# Mutating a nanobody against a plasmid stabilization protein

Target, a plasmid stabilization protein from Sphingobacteriaceae: MEFEIIWTKKALTTFNDRIEYLQIHFNEKEIFHFTQRVSKTLNTIKYNPLIFRKSQILNNVYNGLIIKQVSVIYRVKDDSNLIELLAFIDNRQKPNKRLS

Starting nanobody: QVQLVESGGGSVQAGGSLRLSCAASGKLSRLLTFGWFRQAPGKEREGVAALAWLMDEDYYADSVKGRFTVSLDNAKNTVYLQMNSLKPEDTALYYCAASKRPQRGLLEEEAFAYWGQGTQVTVSA

A model of the two together, with the target as the first chain:
Amino acid sequence: MEFEIIWTKKALTTFNDRIEYLQIHFNEKEIFHFTQRVSKTLNTIKYNPLIFRKSQILNNVYNGLIIKQVSVIYRVKDDSNLIELLAFIDNRQKPNKRLS
Amino acid sequence: QVQLVESGGGSVQAGGSLRLSCAASGKLSRLLTFGWFRQAPGKEREGVAALAWLMDEDYYADSVKGRFTVSLDNAKNTVYLQMNSLKPEDTALYYCAASKRPQRGLLEEEAFAYWGQGTQVTVSA
Repeated sequence: MEFEIIWTKKALTTFNDRIEYLQIHFNEKEIFHFTQRVSKTLNTIKYNPLIFRKSQILNNVYNGLIIKQVSVIYRVKDDSNLIELLAFIDNRQKPNKRLS
Repeated sequence: QVQLVESGGGSVQAGGSLRLSCAASGKLSRLLTFGWFRQAPGKEREGVAALAWLMDEDYYADSVKGRFTVSLDNAKNTVYLQMNSLKPEDTALYYCAASKRPQRGLLEEEAFAYWGQGTQVTVSA
């Protein structure tokens, strides 16, 4: 069964944030290598959506490792054969306490 | 800045083949989606083929499925359109398009931010 990947606005925004970070600290070859790793991970998810670690909190949400420092969070919608990319996250991020 | 330059157009008899090329230059990192569009005289520009590189997917208009193939050479930042079994109705000015965003549904002009000047394809009966 073939799944279709769709990008949410948050996934687009956080992906662009990761690219901008890499532009500041790395060269074009390293940015290209990162996008190749993203492509490889998305293809893995497309054909084996349940292969990565499942969220303990959110239903049908998974954490797809791209590189040590970056993961993609995605939701599998079996009944519509869709995979929603929810966000790209920094695996080393430190939560700042927010008064909320 | 991204600049797109098409080449490979020309005249061919019906049943023939042509290969269009689109070279991207300038600051090229993060071009992630590519498309080919065409405009016949007196008609609106229409999407022909597209490639979403991050998702390893390609898309085609129904009128060209099985005859046209889009591909990408990432090392050269060059996208190609192989056009086989050409028909007179394929006569048009062909444009290359690109975007820095990974997007679905890529046969719509609104998906692309960068455009070439076009290369003419003429197919005689």

The site is mostly helical. It includes the target's hydrophobic Leu12, Phe15, Ile19, Ile31, Phe32 and Val38, its polar Asn16, Gln23, Glu28, Thr35 and Ser39, and Trp7 on a strand. Both chains are numbered sequentially, without an antibody scheme.

All structures and binding effects here are computed, and none is measured. Each variant is compared with the baseline, the best design so far. The first baseline is the starting nanobody, which cannot be placed on the target with confidence.

## 1. Pro102Leu

With Pro102Leu in CDR3, predicted binding is far stronger. The nanobody now has a defined pose, with Leu102 against the target's Trp7, Leu12 and Phe15 and its backbone hydrogen-bonded to target Asn16. Leucine probably suits this hydrophobic patch, and replacing proline also frees the backbone and restores an amide hydrogen. This variant becomes the baseline.

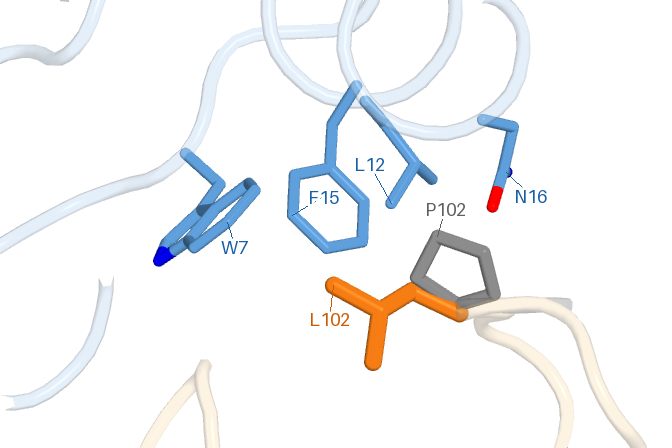
Pro102Leu near target Trp7, Leu12, Phe15 and Asn16, with the old binder laid onto the new pose, the old side chain gray, the new one orange and target residues blue. Here and below, any dashes link polar atoms that lie close in one sampled model; only those that persist from model to model count as bonds in the text.

## 2. Lys100Arg

Lys100Arg in CDR3 leaves predicted binding essentially unchanged. Arginine keeps lysine's contact with target Gln23 and adds a hydrogen bond to it, while the backbone of binder Ser29 bonds to target Glu28. These additions bring no clear benefit, and lysine stays.

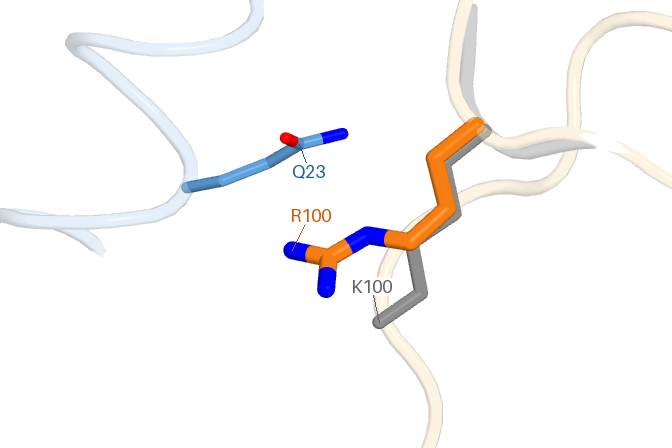
Lys100Arg beside target Gln23.

## 3. Lys100Gly

Lys100Gly also ranks level with the baseline. Glycine only grazes the target's Ile19 and Gln23, and binder Ser29 gains a hydrogen bond to target Glu28. Lysine's contact with Gln23 appears dispensable, though the mutation is not kept.

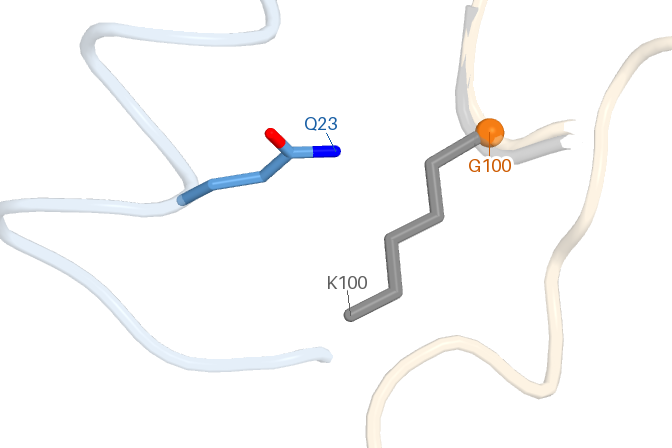
Lys100Gly beside target Gln23.

## 4. Arg101Asn

Arg101Asn in CDR3 gives a poorer predicted binder. Both side chains lie against target Asn16, but short, neutral asparagine cannot keep arginine's salt bridge with target Glu20, which may explain the loss. Contact with target Phe32 also passes from binder Arg30 to Ser29.

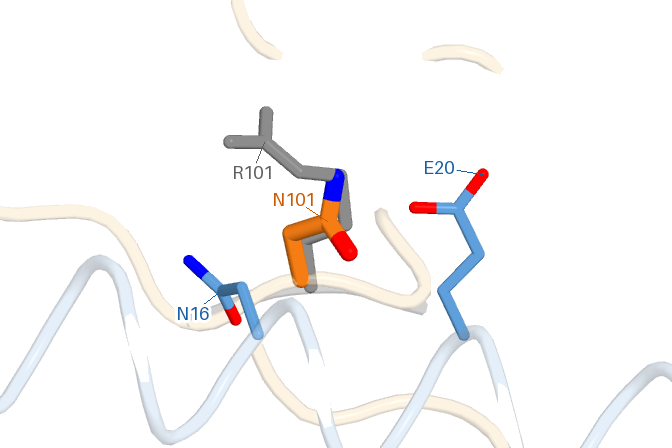
Arg101Asn with target Asn16 and Glu20.

## 5. Arg30Leu

For Arg30Leu in CDR1, predicted binding is about the same. Arginine rests on the target's Ile31 and Phe32, whereas leucine rests on Glu28 and Ile31. A hydrophobic side chain offers no evident advantage on this mixed surface, so the baseline stands.

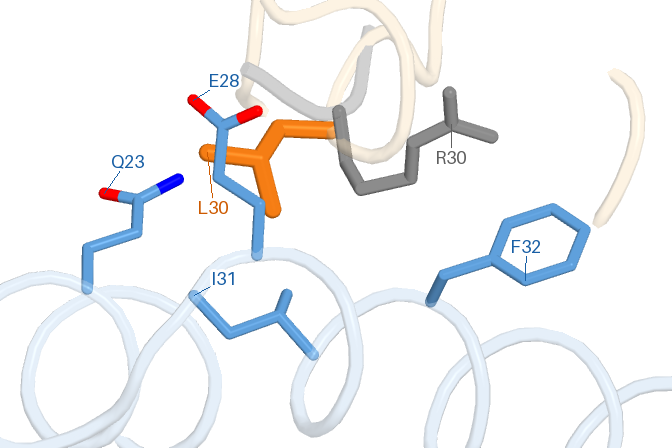
Arg30Leu among target Gln23, Glu28, Ile31 and Phe32.

## 6. Leu102Trp

Leu102Trp brings a large predicted loss. Tryptophan meets the same target residues as leucine and keeps the backbone bond to Asn16, but CDR2 suffers. Binder Trp53 leaves target Ser39, Met55 leaves target Leu12, and Asp56 loses a salt bridge with target Lys46. The larger ring may prevent the neighbouring loop from seating.

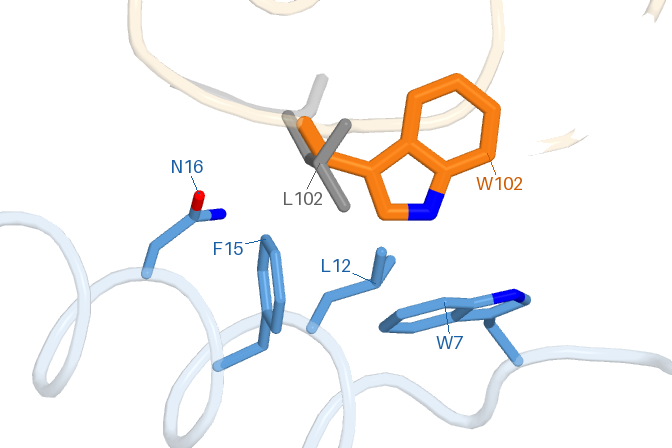
Leu102Trp with target Trp7, Leu12, Phe15 and Asn16.

## 7. Arg30Ser, Leu32Met and Lys100Arg

Combining Arg30Ser and Leu32Met in CDR1 with Lys100Arg improves predicted binding. Ser30 keeps contact with target Ile31 and hydrogen-bonds to target Glu28, leaving target Phe32 to binder Ser29. Met32 retains leucine's contacts with target Phe15 and Ile19 and also reaches Thr35. Arg100 still lies against target Gln23, and adds a backbone hydrogen bond to it and a salt bridge with Glu28. Binder Trp53 loses touch with target Ser39.

Lys100Arg alone was neutral, so the gain probably involves CDR1, but no single mutation can be credited. All three enter the baseline.

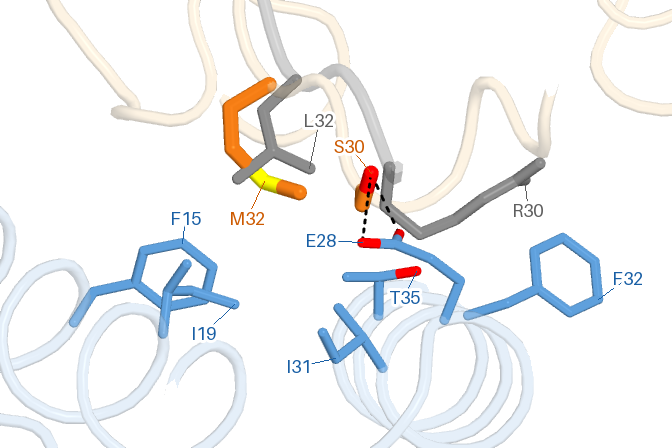
Arg30Ser and Leu32Met with target Phe15, Ile19, Glu28, Ile31, Phe32 and Thr35.

## 8. Arg104Asn

Predicted binding is weaker with Arg104Asn in CDR3. Arginine hydrogen-bonds to the backbone of target Trp7, while asparagine only brushes target Leu12 and is probably too short to reach the strand. Binder Met32 also loses target Ile19, and Arg100 loses its salt bridge. New contacts from binder Ser29 and Trp53 do not compensate.

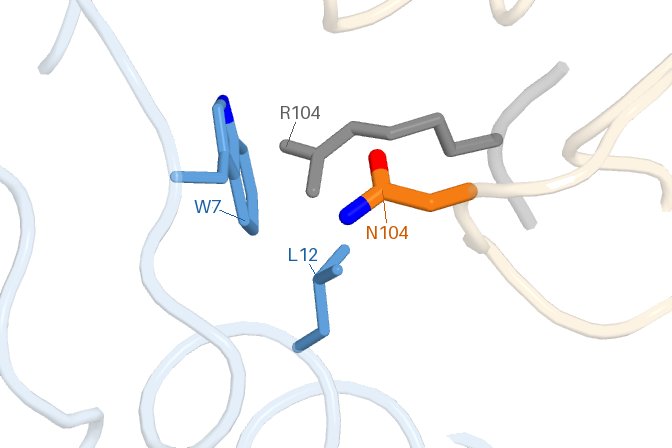
Arg104Asn near target Trp7 and Leu12.

## 9. Ala111Val

Ala111Val in CDR3 makes no appreciable predicted difference. Neither side chain touches the target consistently, so the added bulk has nothing there to engage. Alanine stays.

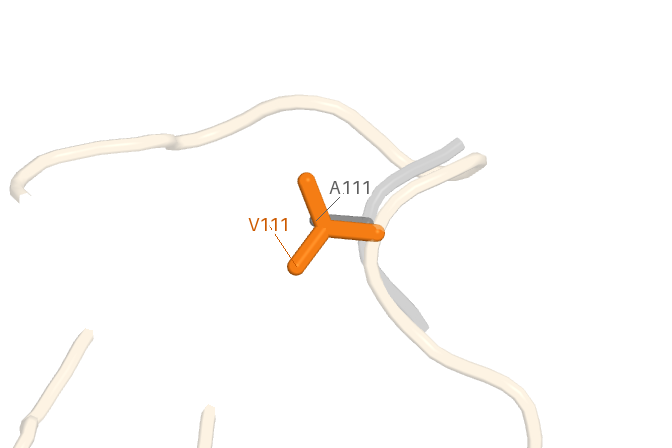
Ala111Val, with no target residue close enough to draw.

## 10. Arg100Trp

The Arg100Trp variant ranks lower. Tryptophan spreads over the target's Ile19, Glu20 and Gln23, without arginine's backbone bond to Gln23 or salt bridge with Glu28. Binder Ser30 loses its bond to target Glu28, and Met32 loses target Ile19. Since glycine was tolerated here on the earlier baseline, crowding by the ring is a likelier cause than the missing charge alone.

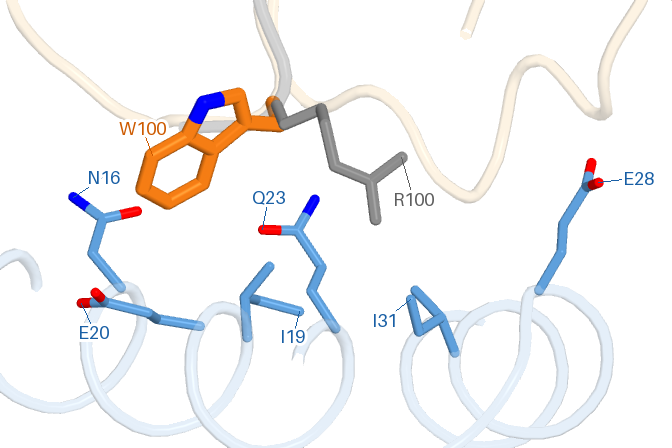
Arg100Trp among target Ile19, Glu20, Gln23 and Glu28.

## 11. Arg101Gly, Leu102Ile and Arg104Trp

Together, Arg101Gly, Leu102Ile and Arg104Trp reduce predicted binding. Ile102 reproduces leucine's contacts, but Gly101 loses the salt bridge with target Glu20 and scarcely meets Asn16. Trp104 trades the bond to the backbone of target Trp7 for contact with Leu12. Binder Leu54 and Met55 lose target Phe15 and Trp7 respectively, and CDR1 rearranges around target Glu28. Replacing either arginine was already unfavorable, which makes both plausible contributors, though the effects cannot be separated.

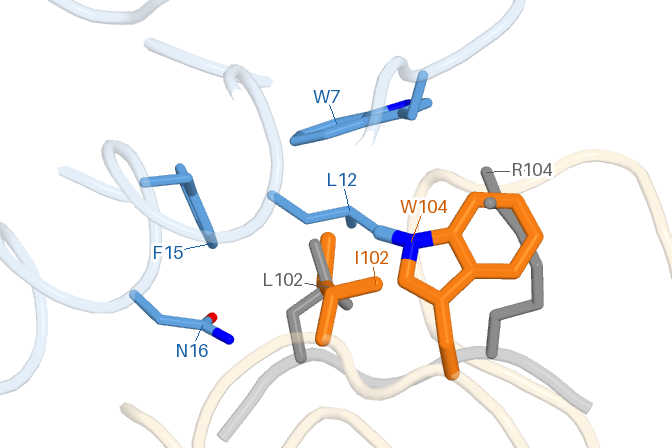
Leu102Ile and Arg104Trp with target Trp7, Leu12, Phe15 and Asn16.

## 12. Arg101Tyr

Arg101Tyr is a predicted loss. Tyrosine covers the target's Asn16, Ile19 and Glu20 but cannot form the salt bridge. Binder Met32 loses target Ile19, and Trp53 shifts from target Thr35 to Ser39. As with asparagine and glycine, the result suggests that a positive charge near Glu20 is useful, and broader contact does not replace it.

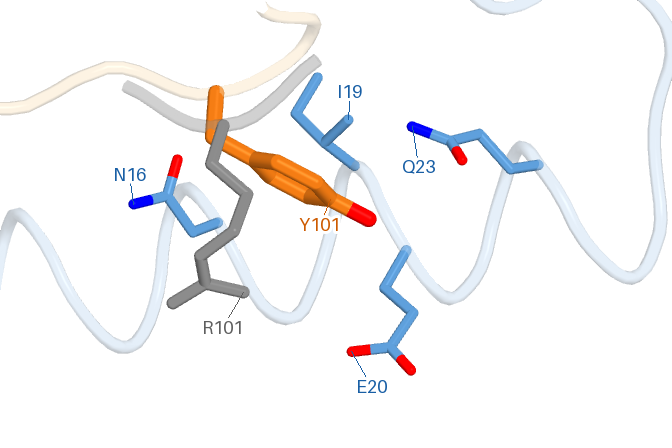
Arg101Tyr with target Asn16, Ile19, Glu20 and Gln23.

## 13. Ser29Gly, Leu54Thr and Leu102Ser

The variant carrying Ser29Gly in CDR1, Leu54Thr in CDR2 and Leu102Ser ranks far lower. It can no longer be placed reliably on the target. In the baseline, Ser29 touches target Phe32, Leu54 sits against target Phe15, Val38 and Ser39, and Leu102 covers the patch around target Trp7. Swapping both leucines for smaller polar residues probably strips out the hydrophobic centre of the interface, although each mutation's share is unknown.

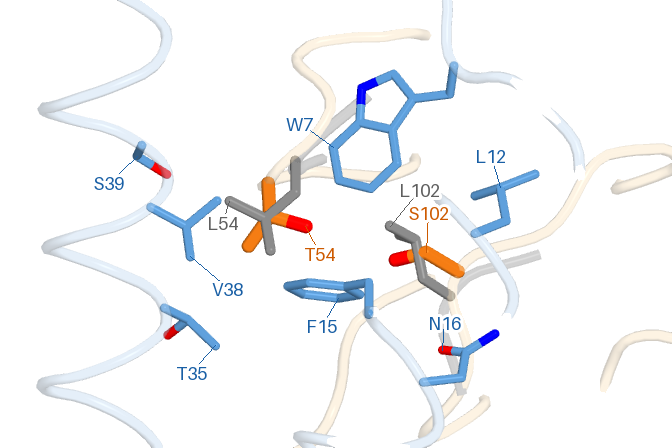
Leu54Thr and Leu102Ser with target Trp7, Leu12, Phe15, Val38 and Ser39.

## 14. Glu109Pro

Predicted binding holds steady with Glu109Pro in CDR3. The position has no lasting target contact before or after, and the loop seems to tolerate both the lost charge and the stiffer backbone. The mutation is not kept.

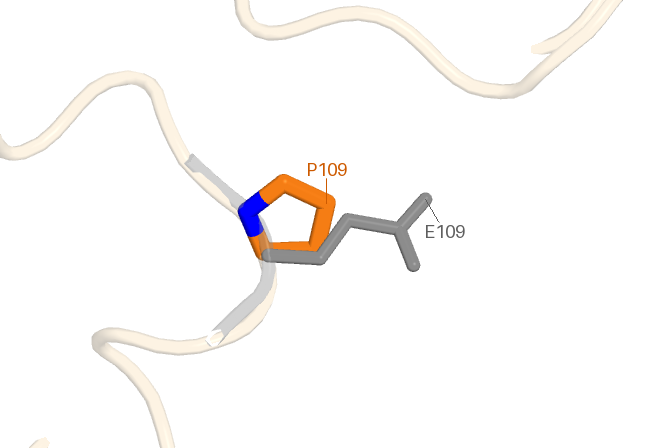
Glu109Pro, with no target residue near enough to show.

## 15. Ser29Ala, Asp56Phe and Arg100His

Ser29Ala, Asp56Phe in CDR2 and Arg100His together leave the ranking about where it was. Ala29 keeps target Phe32, adds Ile31 and Glu28, and bonds to Glu28 through its backbone. Asp56 only skims target Lys46, whereas Phe56 lies against target Ile5, Leu42 and Asn43. His100 still touches target Gln23 but loses arginine's polar interactions. Binder Ser30 switches its hydrogen bond from target Glu28 to Gln23, and Met32 loses target Ile19. Gains and losses may cancel, and the baseline stands.

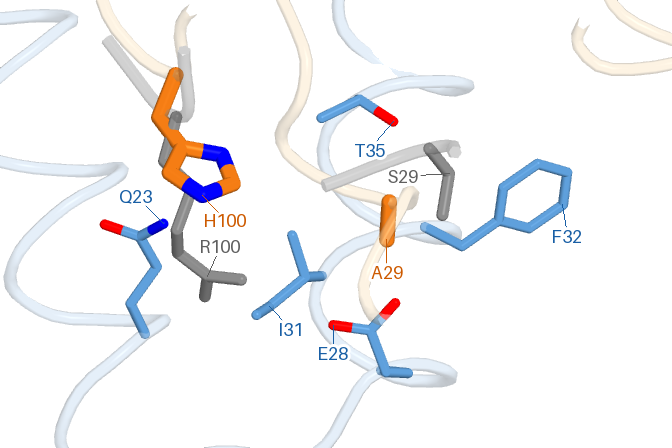
Ser29Ala and Arg100His with target Gln23, Glu28, Ile31 and Phe32.

## 16. Leu28Thr

Leu28Thr in CDR1 gives a better predicted binder. Leucine has no stable target contact, while the threonine's backbone hydrogen-bonds to target Glu28. Binder Ser29 adds its own backbone bond to that glutamate and settles against it and target Ile31. The gain comes despite Ser30 and Arg100 losing their links to Glu28, and Met32 losing target Ile19.

Threonine may favor a loop shape that presents its backbone to the glutamate. Similar bonds appeared in variants 11 and 15 without a net gain, so they may not be the whole explanation. This variant becomes the baseline.

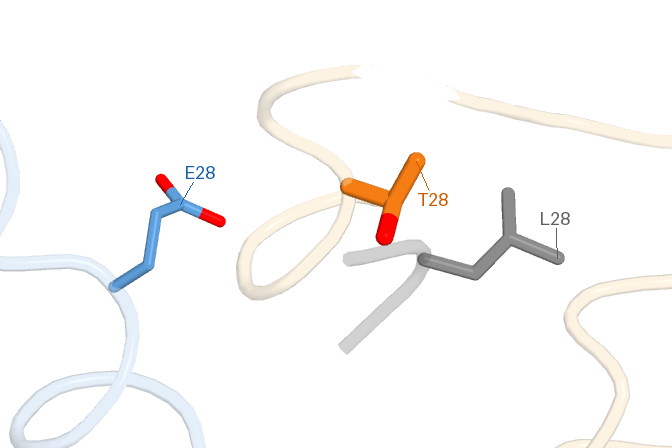
Leu28Thr beside target Glu28.

## 17. Ala113Asp

With Ala113Asp in CDR3, predicted binding is effectively unchanged. Neither residue makes a persistent target contact, so the new charge appears to matter little. Alanine is retained.

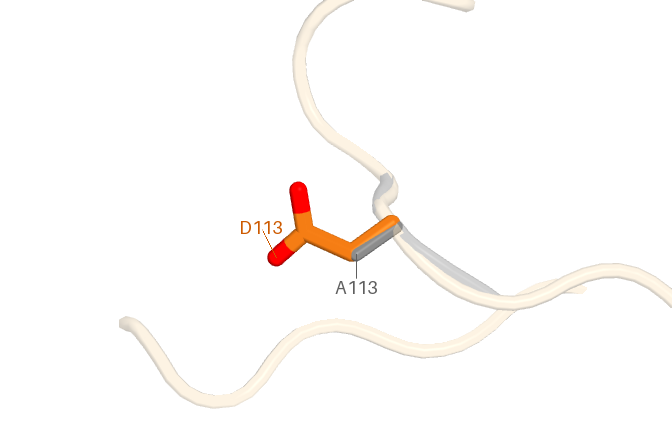
Ala113Asp, with no target residue within drawing range.

## The best design and what the target wants

Variant 16 is the best overall, carrying Leu28Thr, Arg30Ser, Leu32Met, Lys100Arg and Pro102Leu. It ranks far above the start, and its interface is predicted with confidence.

Final nanobody: QVQLVESGGGSVQAGGSLRLSCAASGKTSSLMTFGWFRQAPGKEREGVAALAWLMDEDYYADSVKGRFTVSLDNAKNTVYLQMNSLKPEDTALYYCAASRRLQRGLLEEEAFAYWGQGTQVTVSA

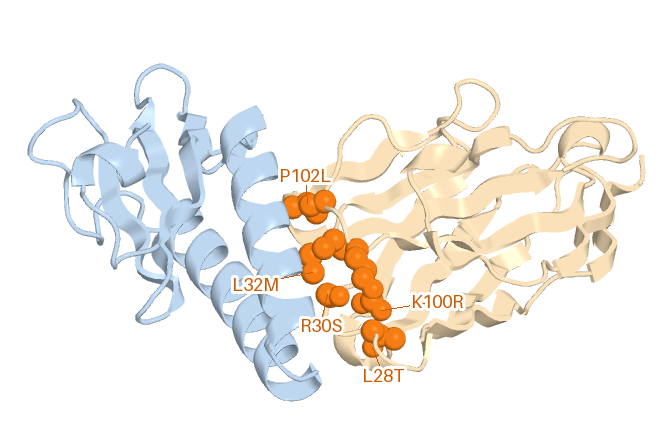
The final complex, with the target pale blue, the binder pale orange and the side chains that differ from the start as orange spheres.

The predictions favor a medium-sized aliphatic residue at binder position 102, with leucine covering the target's Trp7, Leu12 and Phe15 and its backbone bonding to Asn16. Binder Met32 and Leu54 also meet target Phe15, Met55 meets Trp7 and Leu12, and Trp53 rests on Thr35. These positions are best kept hydrophobic, though none was tested alone.

Arginine is favored on both sides of Leu102. Arg104 reaches the backbone of target Trp7. Arg101 lies against target Asn16 and outperformed its replacements, although its salt bridge with Glu20 is not among the final contacts. In CDR1, the favored arrangement uses small polar residues: Thr28 and Ser29 bond to target Glu28, and Ser30 to target Gln23.

Binder position 100 is fairly permissive, and the mutations tried at 109, 111 and 113 make little predicted difference. The predictions argue against tryptophan at 100 or 102, proline at 102, neutral replacements for Arg101 or Arg104, and making positions 54 and 102 small and polar together.